# Editing a helical minibinder against a CdiI immunity protein

The surface covered by this binder was mostly helical, with exposed aromatic and aliphatic side chains interspersed with polar and charged ones. It belongs to a CdiI immunity protein domain-containing protein from Alysiella filiformis, and the sequence used may represent a single domain.

Target sequence: MFFTHLNDFFEMLNHPSVELDEWYLADFIEQNVDVLQSHQAFDILVQFVSYLLQHDYGDFEYEIRTIIAALKRQADTNEIFWTEVQQNQFNHYFQAA

Starting binder, 70 residues in three helices: MSPEEEEALRRALERREEILRAPSVAEQKRLLLELIEEYQNGPPVYKPFIRQVIFQFVDFMIRLLLSSNQ

Backbone model:
Amino acid sequence: MFFTHLNDFFEMLNHPSVELDEWYLADFIEQNVDVLQSHQAFDILVQFVSYLLQHDYGDFEYEIRTIIAALKRQADTNEIFWTEVQQNQFNHYFQAA
Amino acid sequence: MSPEEEEALRRALERREEILRAPSVAEQKRLLLELIEEYQNGPPVYKPFIRQVIFQFVDFMIRLLLSSNQ
């Protein structure tokens, strides 16, 4: 569902005569990202990043970065995949390196 | 923390260090794709630790990849 809507969104952006509403990107995010559960958003984020790492993709940098940021925020809200002890150990090692 | 979780943390930190030491953007891409595959296909105990490493590199790698493709 998400990637079908994403493809439609980019097809719309590719039409040279498209008149974009001021809120076009915010509307896409509200309708397709902000409605996701945290685990859904992370799985979609991983699939999208995997695609971007394997393809040349430069025409819609602003839109891509904004969608990725929204997915990252949605995936990062309040669901804890590990304990506070594990989080502190990870943060300690990450900062020390 | 269980011994399995301690090993999972250690493995995730090793992957992070490999990405940080990578000599090129191409190698960083390869390592990140391997990390994503480990997240998707690996043992469930590893997923939370690998997820955090993926999160920490996403914005940096995307910014670099999009800039280098222009």

All structures and outcomes here were computed from models of the interface, not measured at the bench.

In the starting model, binder helix 1 lay against target Gln89, Phe90, Tyr93 and Phe94, while helix 2 followed target Phe42, Val46, Ser50 and Leu53. Helix 3 ran from target Phe81 and Trp82, past Lys72, to Glu61 and Arg65. Each variant was built on the best design so far, called the template.

## 1. Glu5Gln, Pro48Gln and Gln56Asn

The variant combining Glu5Gln, Pro48Gln and Gln56Asn underperformed the starting design in silico. Binder Gln5 preserved the hydrogen bond to target Gln86, but Gln48 touched only target Trp82, where proline had also met Phe81. Binder Gln56 had rested against target Phe90 and Phe94, and asparagine, one methylene shorter, only grazed Phe94. Thinner coverage of these rings may explain the result, though no single edit can be blamed. The starting design remained the template.

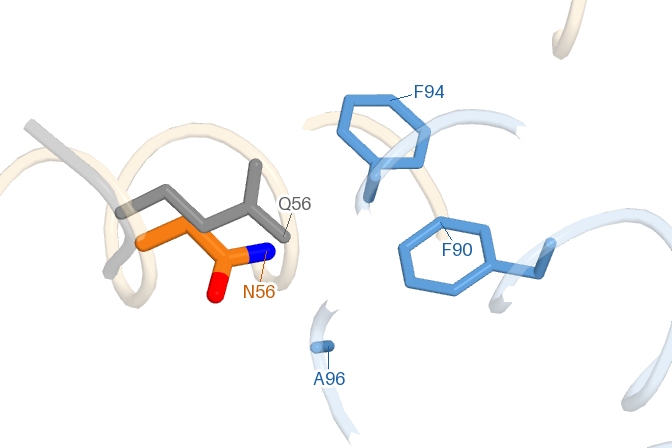
Gln56Asn, with the old side chain in gray, the new one in orange, and target Phe90, Phe94 and Ala96 in blue. Here and below, any dashes link polar atoms that lie close in one sampled model; the discussion ignores those that don't recur across predictions.

## 2. Glu17His and Val53Phe

Glu17His with Val53Phe was predicted to be deleterious and was dropped. In the template, binder Glu17 only brushed target Ala97, while binder Val53 sat against target Phe90. The variant could not be placed reliably on the target, so its contacts are unknown. A phenyl ring may have been too large for the space valine occupied.

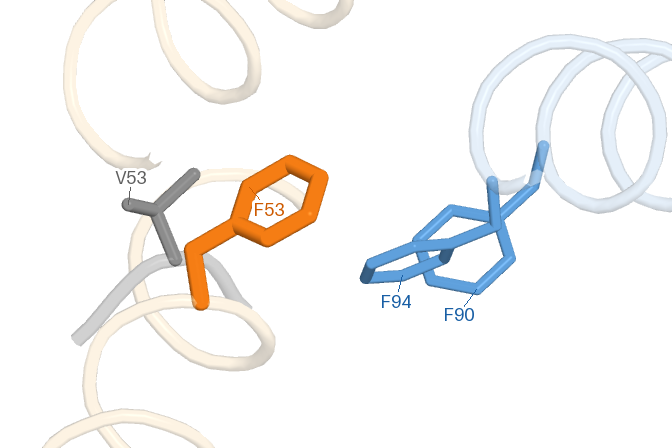
Val53Phe beside target Phe90 and Phe94.

## 3. Arg16Lys, Tyr39Met and Arg51Gln

Together, Arg16Lys, Tyr39Met and Arg51Gln underperformed in silico, leaving the template unchanged. Binder Arg16 had leaned on target Phe94, and binder Tyr39 on target Phe42. Binder Arg51 had contacted target Phe42 and Phe81 while hydrogen bonding to the backbone of Ala75. Glutamine lacks arginine's reach and its flat, charged end, which suits aromatic neighbours. However, the modelled arrangement was too uncertain to show which interactions survived.

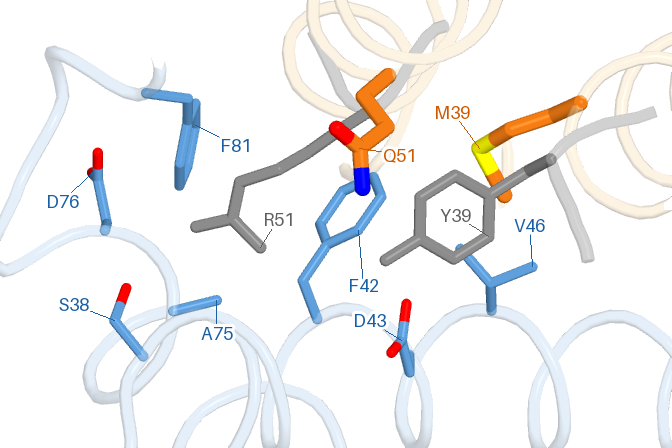
Arg51Gln and Tyr39Met among target residues including Ser38, Phe42, Ala75 and Phe81.

## 4. Leu66Glu and Ser68Gln

Leu66Glu plus Ser68Gln was predicted to be beneficial, and both edits entered the template. Binder Ser68 had made no consistent contact, whereas the longer glutamine hydrogen bonded to the backbone of target Leu52 and His55 and lay against Leu53. Binder Lys29 also gained a hydrogen bond to the backbone of target Leu53, and binder Met61 came into contact with that residue.

There were losses too. Binder Leu66 had covered target Glu61 and Arg65, but glutamate only skimmed Arg65, and binder Phe55 lost target Lys72 and Ala75. The new network around target Leu53 plausibly outweighed these costs, although neither edit was tested alone.

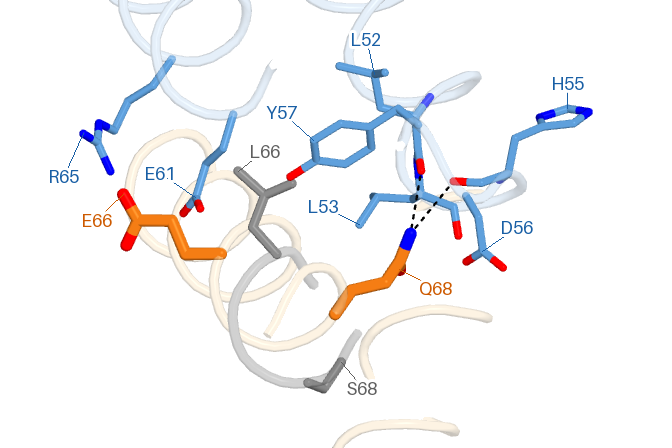
Leu66Glu and Ser68Gln with target residues including Leu52, Leu53, His55, Glu61 and Arg65.

## 5. Leu33Gln and Asn69Tyr

With Leu33Gln and Asn69Tyr, the design underperformed by a wide margin in silico, and neither edit was kept. Binder Leu33 had spanned target Ser50, Leu53 and Gln54. Glutamine retained only Ser50, adding a hydrogen bond to it, and binder Lys29 lost its bond to the target backbone.

Binder Tyr69 made extensive contacts, including hydrogen bonds to target Asp56 and the backbone of Tyr57 and Gly58, where asparagine had simply touched Tyr57. Those gains may have been worth less than the lost coverage of target Leu53.

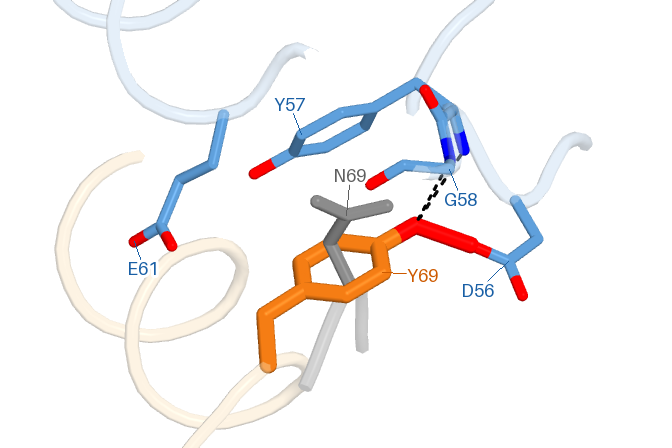
Asn69Tyr near target Asp56, Tyr57, Gly58 and Glu61.

## 6. Phe55Pro and Asn69Tyr

Pairing Phe55Pro with Asn69Tyr was predicted to be strongly deleterious, so the template stood. Binder Phe55 had contacted target Phe42 and Asp76, while proline met Phe42 and Thr77. This time binder Tyr69 found no stable partner, and binder Arg51 lost target Phe81. Proline has no backbone NH for helical hydrogen bonding, so disruption of helix 3 is a reasonable suspicion. Tyr69 was also present in the previous variant, however, and may share the blame.

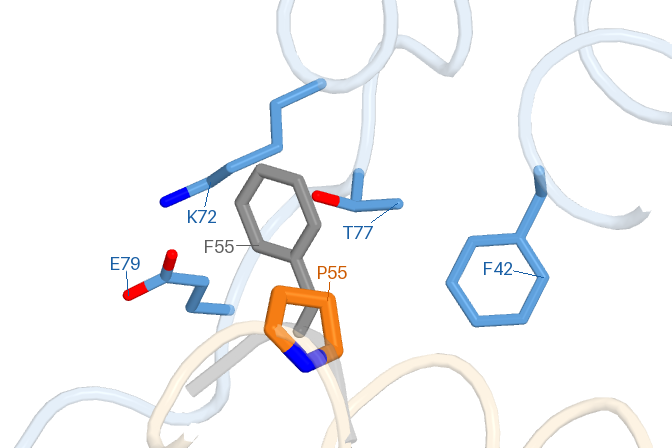
Phe55Pro, with the old binder overlaid on the new pose, near target Phe42, Lys72, Thr77 and Glu79.

## 7. Arg21Ser, Phe55Met and Gln56Glu

The variant carrying Arg21Ser, Phe55Met and Gln56Glu outperformed the template in silico and replaced it. Binder Met55 kept phenylalanine's contacts with target Phe42 and Asp76 and added Lys72. Nearby, binder Arg51 gained hydrogen bonds to target Ser38 and the backbone of Ala75.

Binder position 21 had no lasting contact before or after, and position 56 gave up only a marginal one with target Phe90. Flexible methionine may have fitted this site better than a rigid ring, but the other edits made the binder more negative, and their effects cannot be separated.

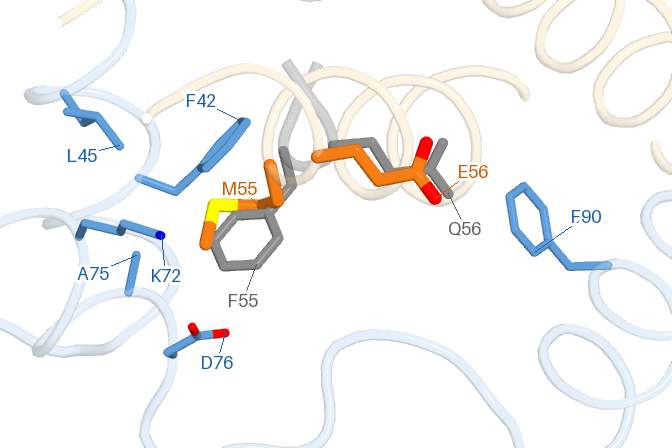
Phe55Met and Gln56Glu with target residues including Phe42, Lys72, Asp76 and Phe90.

## 8. Leu9Lys and Met55Gln

Leu9Lys with Met55Gln was predicted to be roughly neutral and was not adopted. Binder Leu9 had touched target Gln89, Phe90 and Tyr93. Lysine instead reached target Trp82 and the backbone of Phe81, while binder Leu13 and Arg16 also changed partners, suggesting that helix 1 had shifted. Binder Gln55 held target Phe42 but lost Lys72 and Asp76. The new contacts may have roughly compensated for the old.

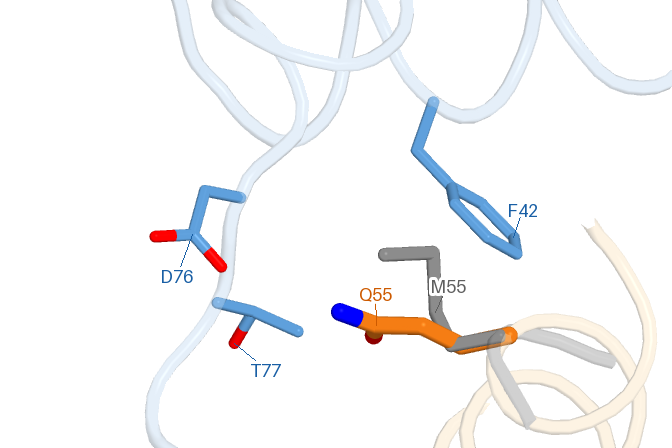
Met55Gln, with the old binder overlaid on the new pose, beside target Phe42, Asp76 and Thr77.

## 9. Leu65Ile

On its own, Leu65Ile was predicted to be beneficial, and it was carried forward. Binder Leu65 had nestled against target Leu52, Leu53 and Tyr57, and isoleucine kept those contacts while adding Val49. A backbone hydrogen bond to target Tyr57 disappeared, as did the bond from binder Gln68 to target His55. The two side chains are isomers, so the advantage probably came from shape, with branching nearer the backbone suiting this hydrophobic patch.

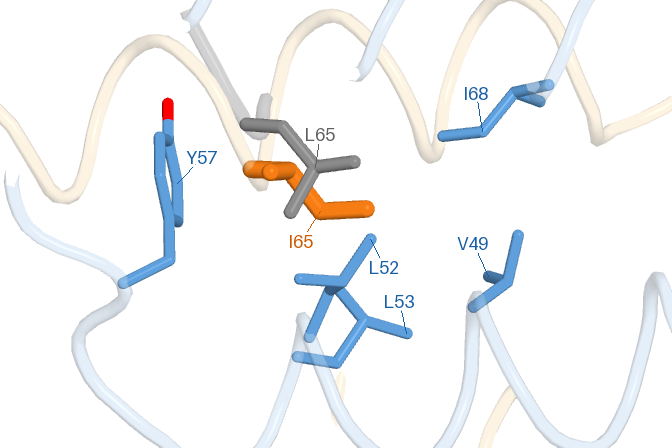
Leu65Ile among target Val49, Leu52, Leu53, Tyr57 and Ile68.

## 10. Leu64Tyr

Leu64Tyr underperformed in silico, so leucine stayed. Binder Leu64 had rested on target Leu53, but tyrosine made no persistent contact. Hydrogen bonds from binder Lys29 to target Leu53 and from binder Tyr39 to target Asp43 were also lost, although some contacts formed elsewhere. The larger ring may have been unable to take leucine's place without unsettling the fit of helix 2.

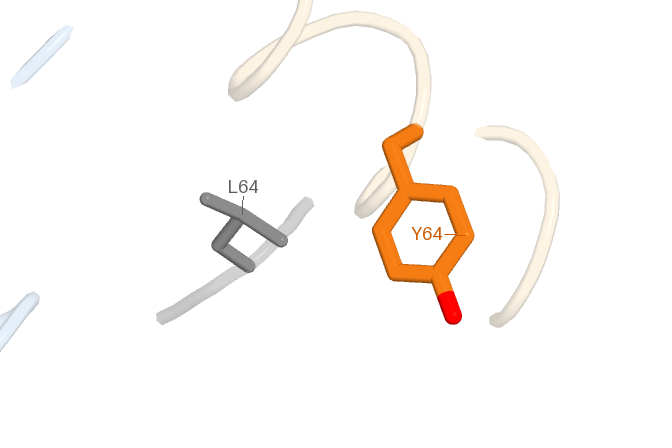
Leu64Tyr, with the old binder overlaid on the new pose and no target residue near enough to draw.

## 11. Leu13Ala

Leu13Ala performed about as well as the template in silico and was not retained. Binder Leu13 had contacted target Tyr93 and Phe94, whereas alanine met Phe90 and Tyr93. Binder Arg10 and Arg16 picked up target Tyr93 and Phe90, respectively. Helix 1 apparently accommodated the smaller side chain by bringing its neighbours into play.

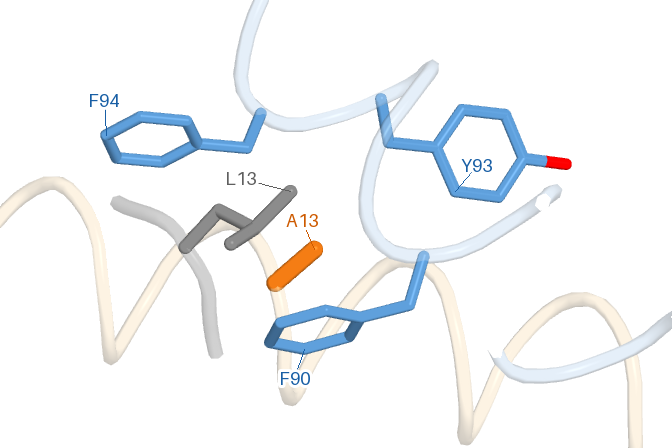
Leu13Ala facing target Phe90, Tyr93 and Phe94.

## 12. Val53Tyr and Ile62Tyr

Val53Tyr and Ile62Tyr together were predicted to be highly deleterious, and both were discarded. Binder Val53 had been in light contact with target Phe90, and binder Ile62 had lain against target Arg65 and Ile68. No trustworthy model of the new complex emerged. Crowding by the rings is plausible and would fit the Val53Phe variant, but neither variant isolated position 53.

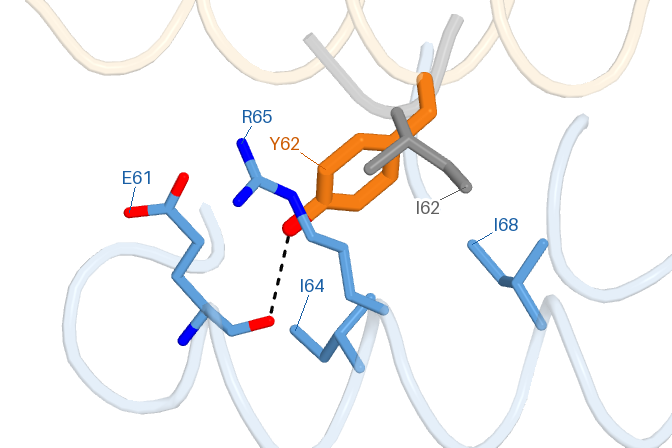
Ile62Tyr near target Glu61, Ile64, Arg65 and Ile68.

## 13. Met1Phe, Arg16Glu and Ile65Gln

The combination of Met1Phe, Arg16Glu and Ile65Gln badly underperformed in silico and was set aside. Binder Phe1 kept methionine's contacts with target Gln86 and Gln89 and added Trp82, while binder Glu16 still touched target Phe94 despite the charge reversal. Binder Gln65, however, lost the whole patch of target Val49, Leu52, Leu53 and Tyr57. Offering a polar amide to that hydrophobic surface seems the likeliest cause, though the other edits may have contributed.

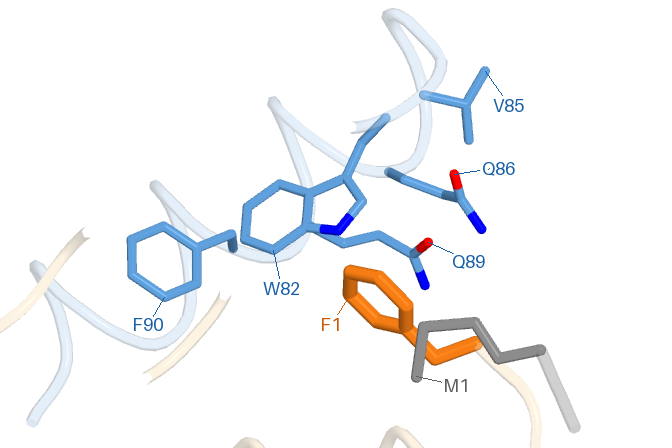
Met1Phe with target residues including Trp82, Gln86 and Gln89.

## 14. Gln52Glu

The prediction for Gln52Glu was essentially neutral, and the template kept glutamine. Both side chains lay against target Trp82 and Phe90. Elsewhere, binder Val53 gained target Phe94 while binder Phe49 lost target Gln86. Glutamine and glutamate are nearly the same shape, which suggests that this contact depended more on size than on charge.

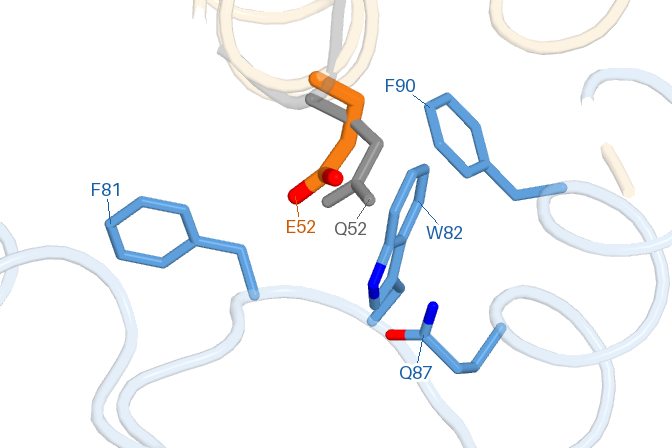
Gln52Glu beside target Phe81, Trp82, Gln87 and Phe90.

## 15. Phe49Leu, Gln52Tyr and Ile65Asp

A large deleterious effect was predicted for Phe49Leu, Gln52Tyr and Ile65Asp together, and none was kept. Binder Leu49 lost phenylalanine's contacts with target Trp82 and Gln86. Binder Tyr52 preserved those with target Trp82 and Phe90 and added a hydrogen bond to Gln87.

Binder Asp65 only grazed target Tyr57 and Arg65, abandoning Val49, Leu52 and Leu53. Stripping water from a carboxylate is costly, so this edit probably hurt, as glutamine seemed to at the same position. The loss at binder position 49 may have added to the damage.

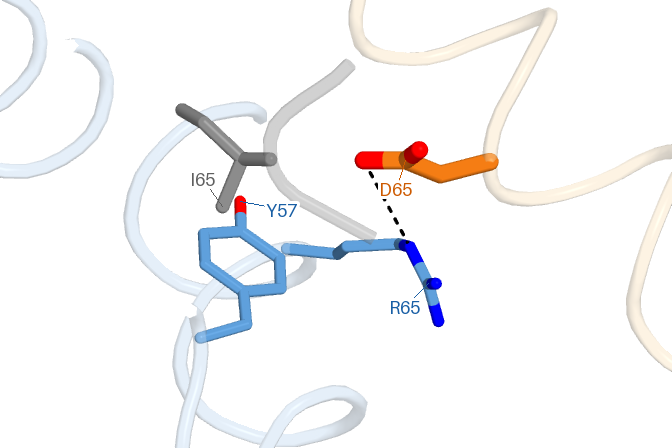
Ile65Asp, with the old binder overlaid on the new pose, near target Tyr57 and Arg65.

## 16. Leu33Tyr

The single edit Leu33Tyr underperformed in silico and was rejected. Tyrosine maintained leucine's contacts with target Ser50 and Gln54 but lost Leu53, and binder Lys29 no longer bonded to that residue's backbone. The same losses had accompanied Leu33Gln. This suggests that leucine's compact, nonpolar shape fitted here better than an amide or a long ring.

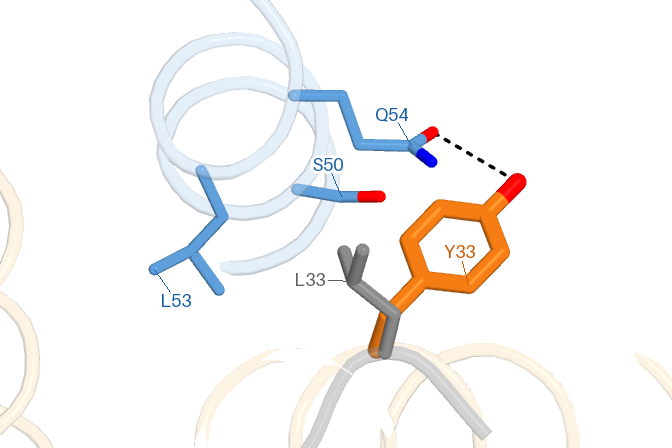
Leu33Tyr alongside target Ser50, Leu53 and Gln54.

## 17. Arg16Met and Leu64Phe

Arg16Met with Leu64Phe was predicted to be deleterious, and the template was unchanged. Binder Met16 contacted target Trp82 and Phe90 in place of Phe94, while binder Leu9 lost target Gln89 and Phe90, hinting at a displaced helix 1. Binder Phe64 lost leucine's contact with target Leu53, just as tyrosine had. That points to the ring, more than tyrosine's hydroxyl, as the difficulty, although Arg16Met clouds the comparison.

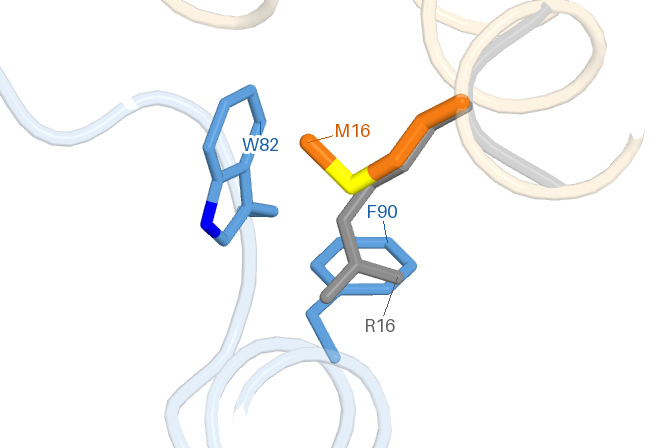
Arg16Met, with the old binder overlaid on the new pose, beside target Trp82 and Phe90.

## The final design and what the target wants

The best design was variant 9, which far outperformed the start in silico and had a confidently modelled interface. It carried Arg21Ser, Phe55Met, Gln56Glu, Leu65Ile, Leu66Glu and Ser68Gln.

Final sequence: MSPEEEEALRRALERREEILSAPSVAEQKRLLLELIEEYQNGPPVYKPFIRQVIMEFVDFMIRLIESQNQ

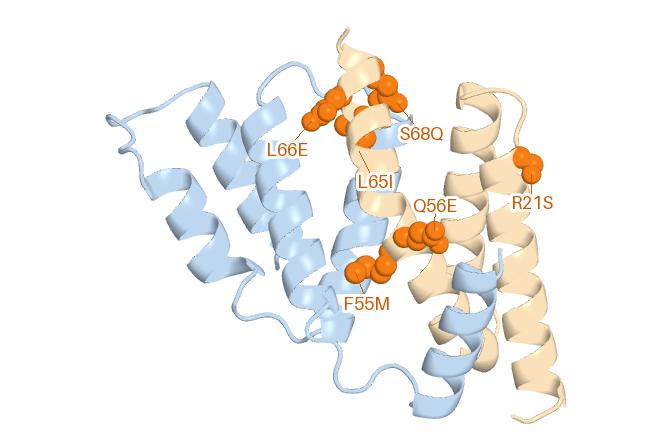
The final complex, with the target in pale blue, the binder in pale orange, and side chains that differ from the start as orange spheres.

The predictions most clearly favored aliphatic side chains around target Leu53: isoleucine at binder position 65 and leucine at 33 and 64, each supported by a single-edit comparison. The favored designs bordered this patch with long hydrogen-bond donors, binder Lys29 and Gln68, that reached the target backbone.

Around target Phe42, the best model used binder Tyr39, Arg51 and a flexible Met55. It also paired binder Asp59 with target Lys72 and binder Glu66 with target Arg65, although the latter pair sat close to the like charge of target Glu61. None of these was tested alone. Near target Trp82, Phe90 and Tyr93, the predictions were more tolerant, accepting alanine at binder position 13 and glutamate at 52.

The predictions argued against aromatic replacements for the leucines at binder positions 33 and 64. With less certainty, because the edits came in groups, they also disfavored polar or charged residues at 65, glutamine at 33, large rings at 53 or 62, tyrosine at 69, and proline in the middle of helix 3.